# A nanobody interface with Cytotoxin

The target is Cytotoxin: MKIYYSQLFKEKVNKLPPDVKKILKKKLELLLQNPYHPSLRTKKIQGTKDIFETSITMGIRLTWQYKEDGIILRNIGEHDKTLKNP

The starting nanobody, numbered sequentially like the target: QVQLQESGGGLVQAGGSLRLTCALSERISSFLELGWFRQPPGKEREFVASLLVSTGRTHYTDSVKGRFTISRDNAENTLYLQMNSLKTEDTAVYYCAARDADIYGPGGGQYYWGQGTQVTVSS

Computed backbone of the complex, before any changes:
Amino acid sequence: MKIYYSQLFKEKVNKLPPDVKKILKKKLELLLQNPYHPSLRTKKIQGTKDIFETSITMGIRLTWQYKEDGIILRNIGEHDKTLKNP
Amino acid sequence: QVQLQESGGGLVQAGGSLRLTCALSERISSFLELGWFRQPPGKEREFVASLLVSTGRTHYTDSVKGRFTISRDNAENTLYLQMNSLKTEDTAVYYCAARDADIYGPGGGQYYWGQGTQVTVSS
């Protein structure tokens, strides 16, 4: 399974605090193994073409989409802002 | 068997304040993060506020920023939500949440939930 990164995701992830980055790394490992892992709380975002949200922390969301041969990580950040621009 | 118990809910006039309390059965250091969620009438449970245990970093949903404050007392194993300038849209059942520090353990970073406490804001 390949992982693609949007330019927005790359910019946002570089600005995350170190403690959040550690959690992100662990959550991405879980996501690649099983997107339905309970701690990820993965849901499809209504009103979108198969964009998913995953919880990195209680207040930090990751948005992503399936691609032909993997996934693309779209956006990451604070809950409300991320879900407004998934 | 992690247990969380909320208290401090009730009826309050718009513009008023309430302080919610969550008693945890385990030391706060056993958790990666603590938080508050709420379920408004007829809606799904939504994120309100969170706190990362190791650094104290907090996050809030936009609608409560500047009005609500999450905090903790490590000695009392207690999490708080101070709610000021309450609005009728803050009416909901409020849930305390905690996440296990061991993301890779058998529970996989399981979330633990309290039973909820009702907050009703009247106009």
């Amino acid at each position: 399974m390949k992982i693609y990164y949007s330019q927005l995701f790359k910019e946002k992830v570089n600005k995350l605090p170190p403690d959040v980055k550690k959690i992100l790394k662990k959550k991405l490992e879980l996501l690649l193994q099983n997107p339905y892992h309970p701690s990820l709380r993965t849901k499809k975002i209504q009103g979108t073409k198969d964009i998913f949200e995953t919880s990195i922390t209680m207040g930090i969301r990751l948005t992503w989409q399936y691609k032909e041969d993997g996934i693309i990580l779209r956006n990451i950040g604070e809950h409300d802002k991320t879900l407004k621009n998934p | 068997q992690v247990q969380l118990q909320e208290s401090g809910g009730g009826l309050v006039q718009a513009g008023g304040s309430l302080r919610l309390t969550c008693a945890l059965s385990e030391r706060i250091s056993s958790f990666l993060e603590l938080g508050w969620f709420r379920q408004p009438p007829g809606k799904e449970r939504e994120f309100v506020a969170s706190l990362l245990v190791s650094t104290g970093r907090t996050h809030y949903t936009d609608s409560v920023k500047g009005r609500f404050t999450i905090s903790r007392d490590n000695a009392e194993n207690t999490l708080y939500l101070q709610m000021n300038s309450l609005k009728t849209e803050d009416t909901a059942v409020y849930y305390c949440a905690a996440r296990d520090a061991d993301i890779y353990g058998p529970g996989g970073g399981q979330y633990y939930w309290g039973q909820g406490t009702q907050v009703t804001v009247s106009s």

All structures and binding outcomes described here were computed by a prediction model, and none was measured.

## CDR1 and CDR2 beside the target's Met58 and Asp19

The first mutant was Leu34Gly + Ser50Tyr + Thr55Lys. In the starting nanobody, which served as the reference, Leu34 grazed the target's Met58, Ser50 rested against it, and Thr55 hydrogen-bonded to the target's Asp19. The mutations were predicted to diminish binding, and no reliable pose emerged. Tyrosine may have been too large for the space beside the methionine, although its effect could not be separated from the others.

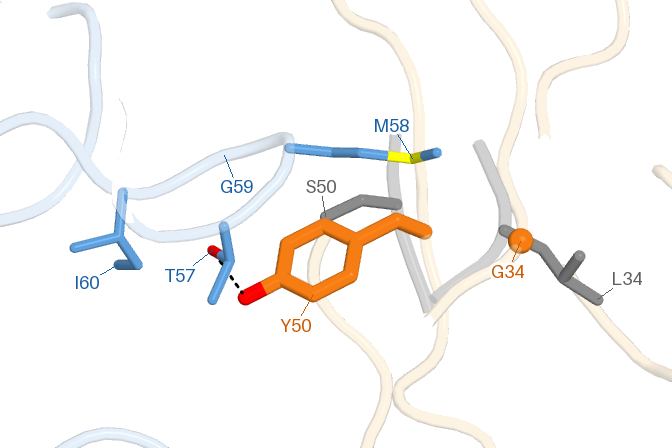
Ser50Tyr and Leu34Gly near the target's Thr57, Met58, Gly59 and Ile60, with old side chains gray, new ones orange and target residues blue. Dashes in these pictures mark polar contacts in a single prediction; the text goes by what most predictions agree on, which may be fewer bonds.

Leu34Met + Arg57Phe + Gly108Ser also varied position 34. Arg57 had lain against the target's Pro17 and formed a salt bridge with its Asp19, while the Gly108 backbone bonded to the target's Ser39. Predicted binding was essentially unchanged, so the reference stayed. Met34 still only brushed the target, Phe57 covered the target's Pro17 and Val20, and Ser108 bonded to the backbone of the target's Ser39. Added nonpolar contact may have offset the lost salt bridge.

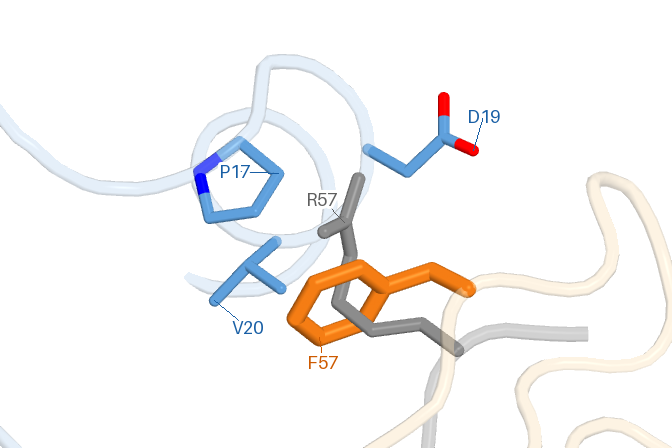
Arg57Phe beside the target's Pro17, Asp19 and Val20.

Leu32Tyr + Glu33Val altered neighbours in CDR1. Leu32 had touched the target's Ile23, and Glu33 had lain along the target's Thr57 and Met58, hydrogen-bonding to the latter's backbone. The modelled interaction became much weaker, with no dependable placement of the binder. Valine cannot make that side-chain bond, and tyrosine may have crowded the isoleucine.

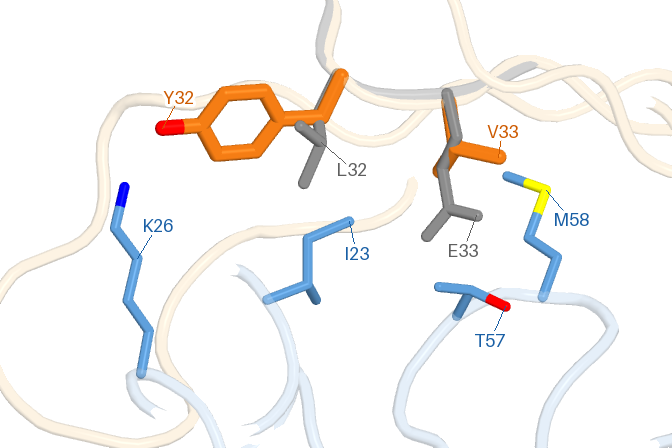
Leu32Tyr and Glu33Val, laid onto the reference pose, near the target's Ile23, Lys26, Thr57 and Met58.

Gly35Phe + Thr55Asn + Tyr111Phe replaced a glycine at the edge of the target's Met58, the threonine bonded to its Asp19, and a tyrosine resting on its Arg41 and Met58. This mutant was far inferior by the score and had no trustworthy pose. A ring may not have fitted in the glycine's place, though the lost hydroxyls could also have mattered.

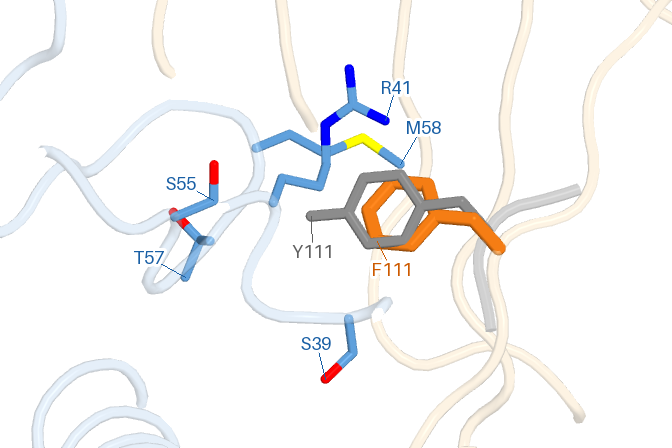
Tyr111Phe, laid onto the reference pose, near the target's Ser39, Arg41 and Met58.

## CDR3 along the target's Lys26 helix

In Leu32Phe + Ser50Leu + Ile103Glu, the original residues had contacted the target's Ile23, Met58 and Lys26, respectively. The predicted effect was strongly negative, and the docking was uncertain. Glutamate might have been expected to suit a lysine, but lysine also offers a hydrocarbon stem for nonpolar packing. Extra bulk at positions 32 and 50 was an equally plausible cause.

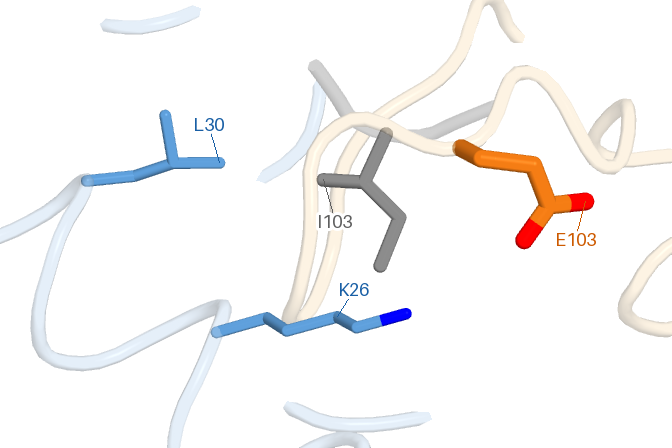
Ile103Glu, laid onto the reference pose, beside the target's Lys26 and Leu30.

Gly35Thr + Tyr104Thr + Gly108Lys changed the glycines next to the target's Met58 and Ser39, along with Tyr104, which had leaned on the target's Lys26 and hydrogen-bonded to its Glu29. Modelled binding fell sharply, leaving no credible complex to inspect. Both glycine sites may have been short of room, and lysine added positive charge near an already basic surface.

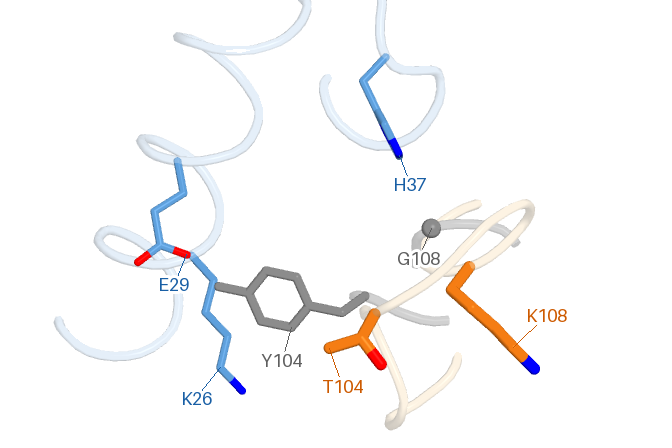
Tyr104Thr and Gly108Lys, laid onto the reference pose, near the target's Lys26, Glu29 and His37.

Thr55Asn + Tyr104Phe + Gly109Lys removed the hydroxyls that had bonded to the target's Asp19 and Glu29, and replaced a glycine skimming its Ser39. The combination was predicted to diminish binding greatly, and the model settled on no convincing pose. Lysine may have been unwelcome near the target's Arg41, or asparagine a poor substitute at position 55.

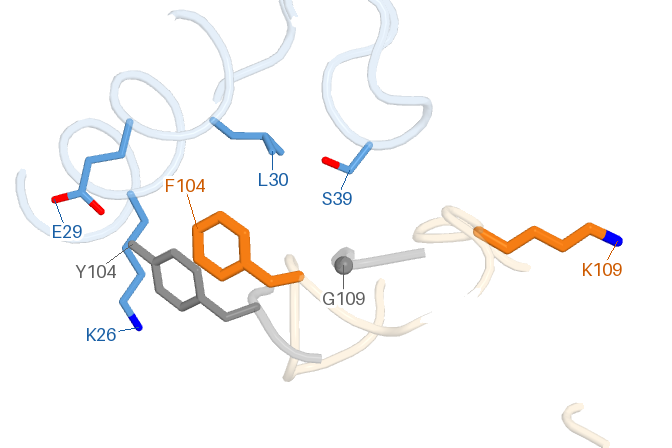
Tyr104Phe and Gly109Lys near the target's Lys26, Glu29, Leu30 and Ser39.

Next came Ser54Asp + Ile103Phe + Tyr104Asn. Ser54 had no persistent partner, Ile103 and Tyr104 both touched the target's Lys26, and Tyr104 also bonded to its Glu29. The modelled interaction grew stronger, and this mutant became the reference. Phe103 lay against the target's Lys27, Asp54 and Asn104 made no lasting contact, and the binder's Asp62 gained a salt bridge with the target's Lys81. The ring probably suited the lysine's stem. The tyrosine's bond was dispensable here, so its loss alone was unlikely to explain the preceding results.

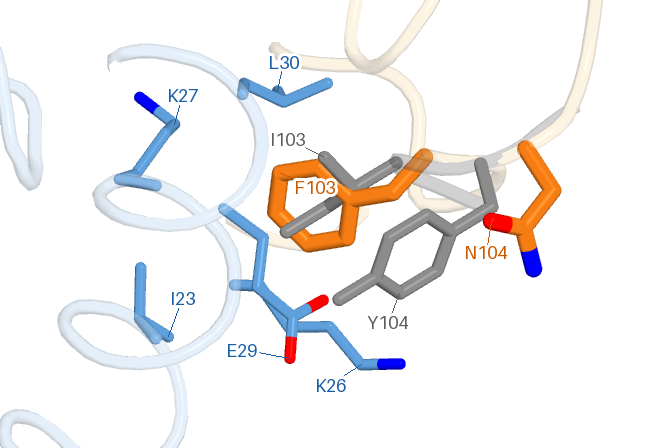
Ile103Phe and Tyr104Asn beside the target's Ile23, Lys26, Lys27, Glu29 and Leu30.

## Around the target's Met58, Pro17 and Arg41

Leu34Glu + Ser50Thr + Tyr111Phe changed three residues bordering the target's Met58: Leu34 had touched it lightly, Ser50 more closely, and Tyr111 had shared it with the target's Arg41. The predicted effect was heavily negative, and the pose was unresolved. Position 34 usually points into a nanobody's core, where a charge would be costly. Even threonine might also have been too bulky at position 50.

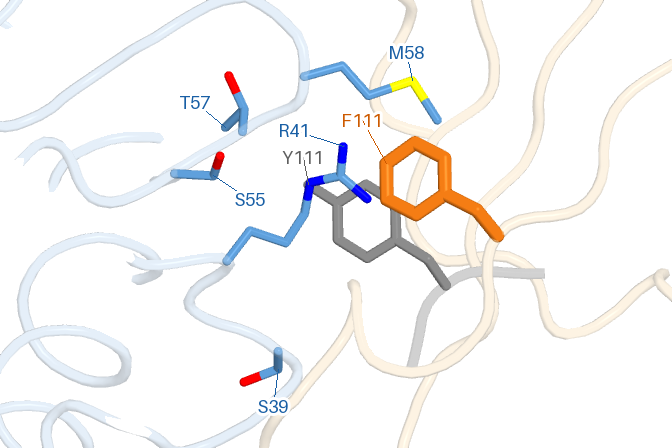
Tyr111Phe near the target's Arg41, Ser55, Thr57 and Met58.

Leu34Ser + Arg57Leu exchanged the same leucine and the arginine that had contacted the target's Pro17 and paired with its Asp19. By the score it was inferior to the reference. Ser34 remained marginal to the interface, and Leu57 kept only the proline contact. Unlike phenylalanine earlier, leucine gave up the salt bridge without reaching the target's Val20, which may explain the difference, though serine could also have loosened the core.

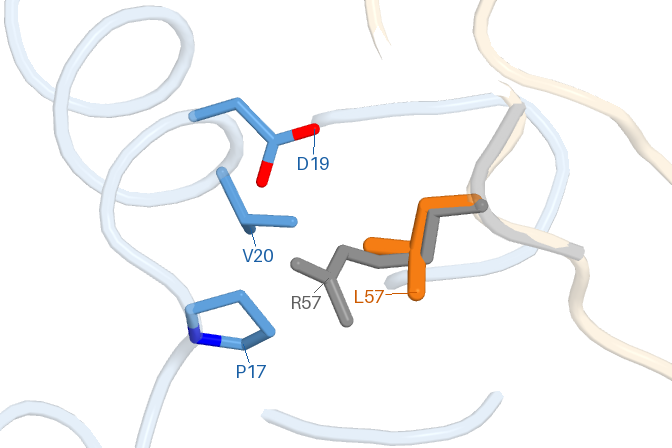
Arg57Leu beside the target's Pro17, Asp19 and Val20.

Arg99Asp + Gly107Tyr involved an arginine that had sat near the target's like-charged Lys27 and a glycine without a regular partner. The pair was predicted to boost binding and was carried forward. Asp99 formed a salt bridge with the target's Arg41, while Tyr107 found no stable contact. Replacing repulsion with attraction was the likeliest explanation, although neither mutation was tested alone.

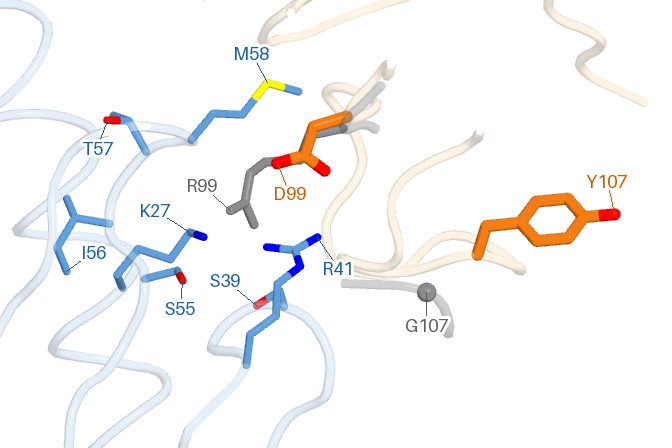
Arg99Asp and Gly107Tyr with the target's Lys27, Ser39, Arg41 and Met58.

## The loop margins and the adjoining framework

Thr55Ser + Gly56Asp modified CDR2, where Thr55 had both touched and hydrogen-bonded to the target's Asp19, and Gly56 had no consistent contact. The mutant was superior by the score and took over as the reference. Ser55 preserved the hydrogen bond, and Asp56 stayed unengaged. Further away, the binder's Phe47 regained contact with the target's His79, and its Thr61 and Asp62 bonded to the target's Asp80. A smaller hydroxyl side chain may have let the binder settle differently.

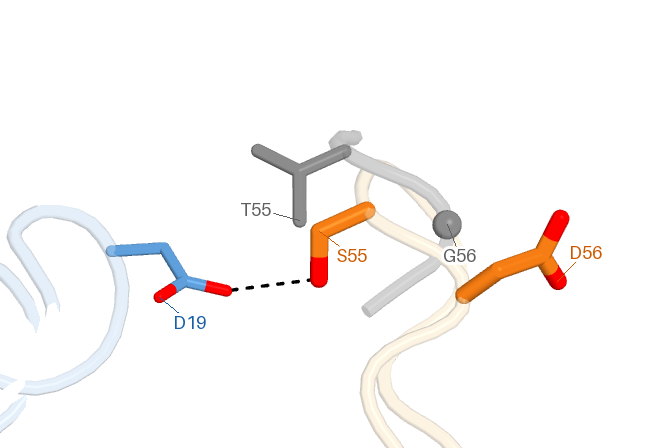
Thr55Ser and Gly56Asp beside the target's Asp19.

Phe31Ile + Ala101Gly + Asp102Tyr replaced three residues, none of which had been in sustained contact with the target. The predicted effect was positive, and all three mutations were kept. The new residues made no steady contacts either, while the binder's Leu52 and His59 gained packing on the target's Thr57 and Gly59, respectively, and its Gln110 left the target's Pro38. These shifts did not clearly explain the result; loop shape may have contributed.

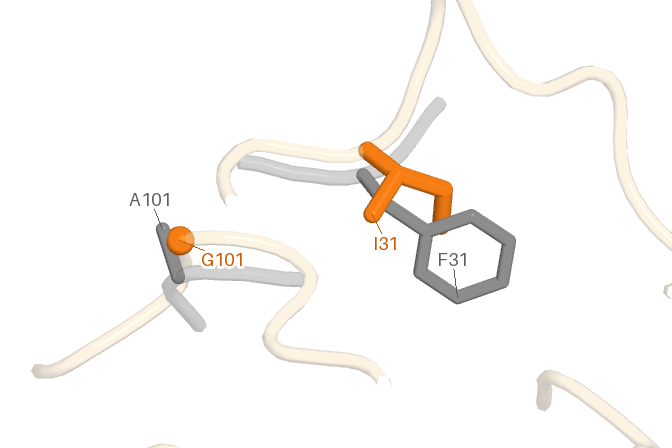
Phe31Ile and Ala101Gly, with no target residue close enough to be drawn.

## The target's Thr57 to Ile60 segment and Arg41

Glu33His + Leu52Lys + His59Leu changed the glutamate bonded to the backbone of the target's Met58, the leucine spanning its Ile23 and Thr57, and the histidine against its Gly59, Ile60 and Glu78. The modelled interaction weakened drastically, and no pose could be assigned with confidence. Losing the backbone bond or putting a charge on a largely nonpolar patch could each have been responsible.

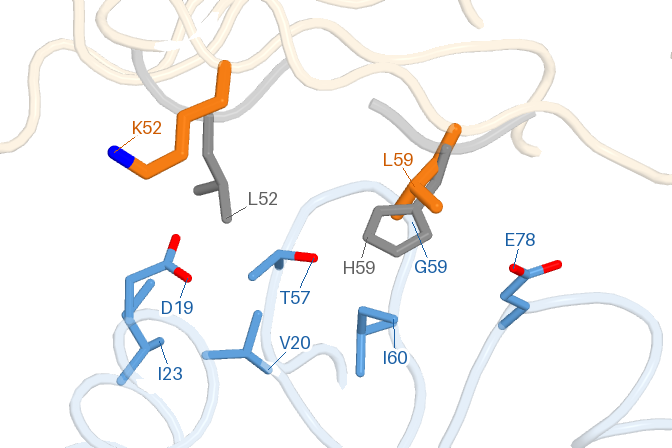
His59Leu and Leu52Lys near the target's Ile23, Thr57, Gly59, Ile60 and Glu78.

In Ala98Pro + Tyr111Thr, the alanine had just reached the target's Met58 and the tyrosine had covered its Arg41 and Met58. Binding was predicted to diminish substantially. Pro98 remained peripheral and Thr111 lost hold of the target, although the binder's Ala97 now met the methionine. Threonine was probably too short to replace the ring, and proline may have strained the base of CDR3.

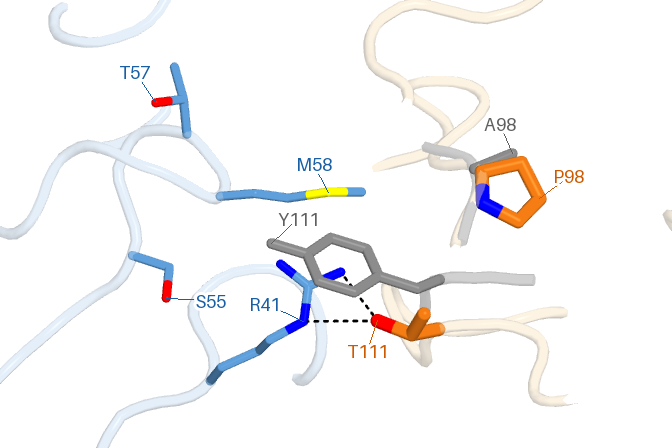
Tyr111Thr and Ala98Pro near the target's Arg41, Thr57 and Met58.

Asp99Ser + Gly109Asn started from a reference in which Asp99 now only grazed the target's Met58 and the Gly109 backbone bonded to its Arg41. The mutant proved far inferior by the score. The pose shifted, neither new residue held a contact, and the binder's Phe103 lost the target's His37 and Ser39. The loop may have depended on glycine's flexibility, on a negative charge near the basic surface, or on both.

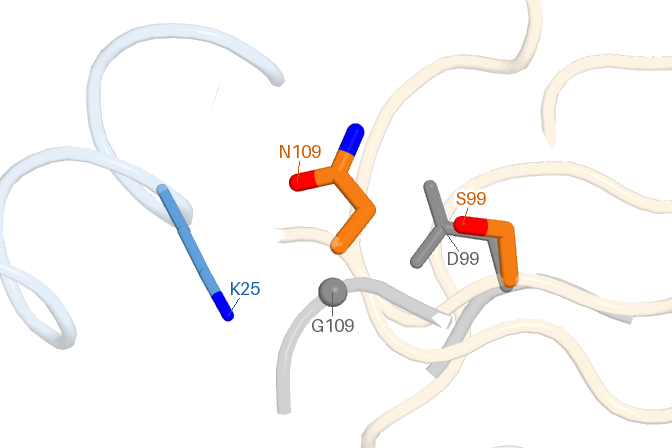
Gly109Asn and Asp99Ser, with the old binder laid onto the new pose and the target's Lys25 drawn.

Asp54Ser + Asp99Glu + Tyr111Arg replaced an unengaged aspartate, the aspartate at the fringe of the target's Met58, and the tyrosine on its Arg41 and Met58. The modelled interaction was weaker. Ser54 and Glu99 touched the target only faintly. Arg111 kept the tyrosine's packing partners but brought like charge next to the target's Arg41, and the backbone bonds from the binder's Phe103 and Gly109 disappeared. Repulsion plausibly displaced the loop.

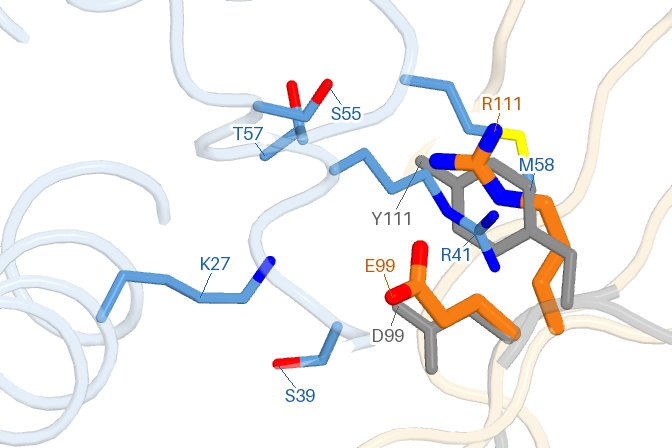
Tyr111Arg and Asp99Glu near the target's Lys27, Ser39, Arg41 and Met58.

## The complete interface

The best design carried Phe31Ile + Ser54Asp + Thr55Ser + Gly56Asp + Arg99Asp + Ala101Gly + Asp102Tyr + Ile103Phe + Tyr104Asn + Gly107Tyr. It was predicted to bind far better than the starting nanobody, with a confidently modelled interface.

Its sequence was: QVQLQESGGGLVQAGGSLRLTCALSERISSILELGWFRQPPGKEREFVASLLVDSDRTHYTDSVKGRFTISRDNAENTLYLQMNSLKTEDTAVYYCAADDGYFNGPYGGQYYWGQGTQVTVSS

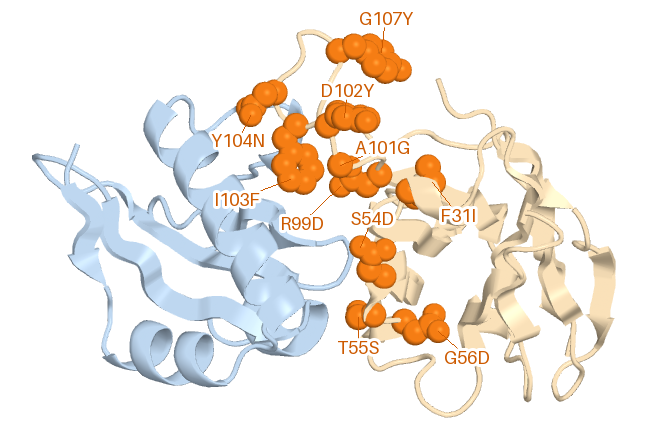
The whole final complex, with the target pale blue, the binder pale orange and side chains that differ from the start as orange spheres.

Because mutations came in groups, preferences at single positions remained inferences. The predictions favored enclosing the target's Met58 with the binder's Phe37, Phe47, Tyr111, a small Ser50 and a Glu33 able to bond to the backbone. They favored leucines at binder positions 32 and 52 against the target's Ile23, and a small hydroxyl at 55 with arginine at 57 for the target's Asp19, although phenylalanine at 57 appeared tolerable. The binder's His59, Thr61, Asp62 and Lys65 supplied a polar flank along the target's Glu78, Asp80 and Lys84.

In CDR3, the predictions favored an aromatic ring at 103 against the target's Lys26, Lys27 and Leu30, aspartate at 99, and glycine at 109 with its backbone bonded to the target's Arg41. They disfavored combinations that added bulk at binder positions 32, 35 or 50, replaced Glu33 or Tyr111, or brought positive charge toward the target's Lys27 and Arg41.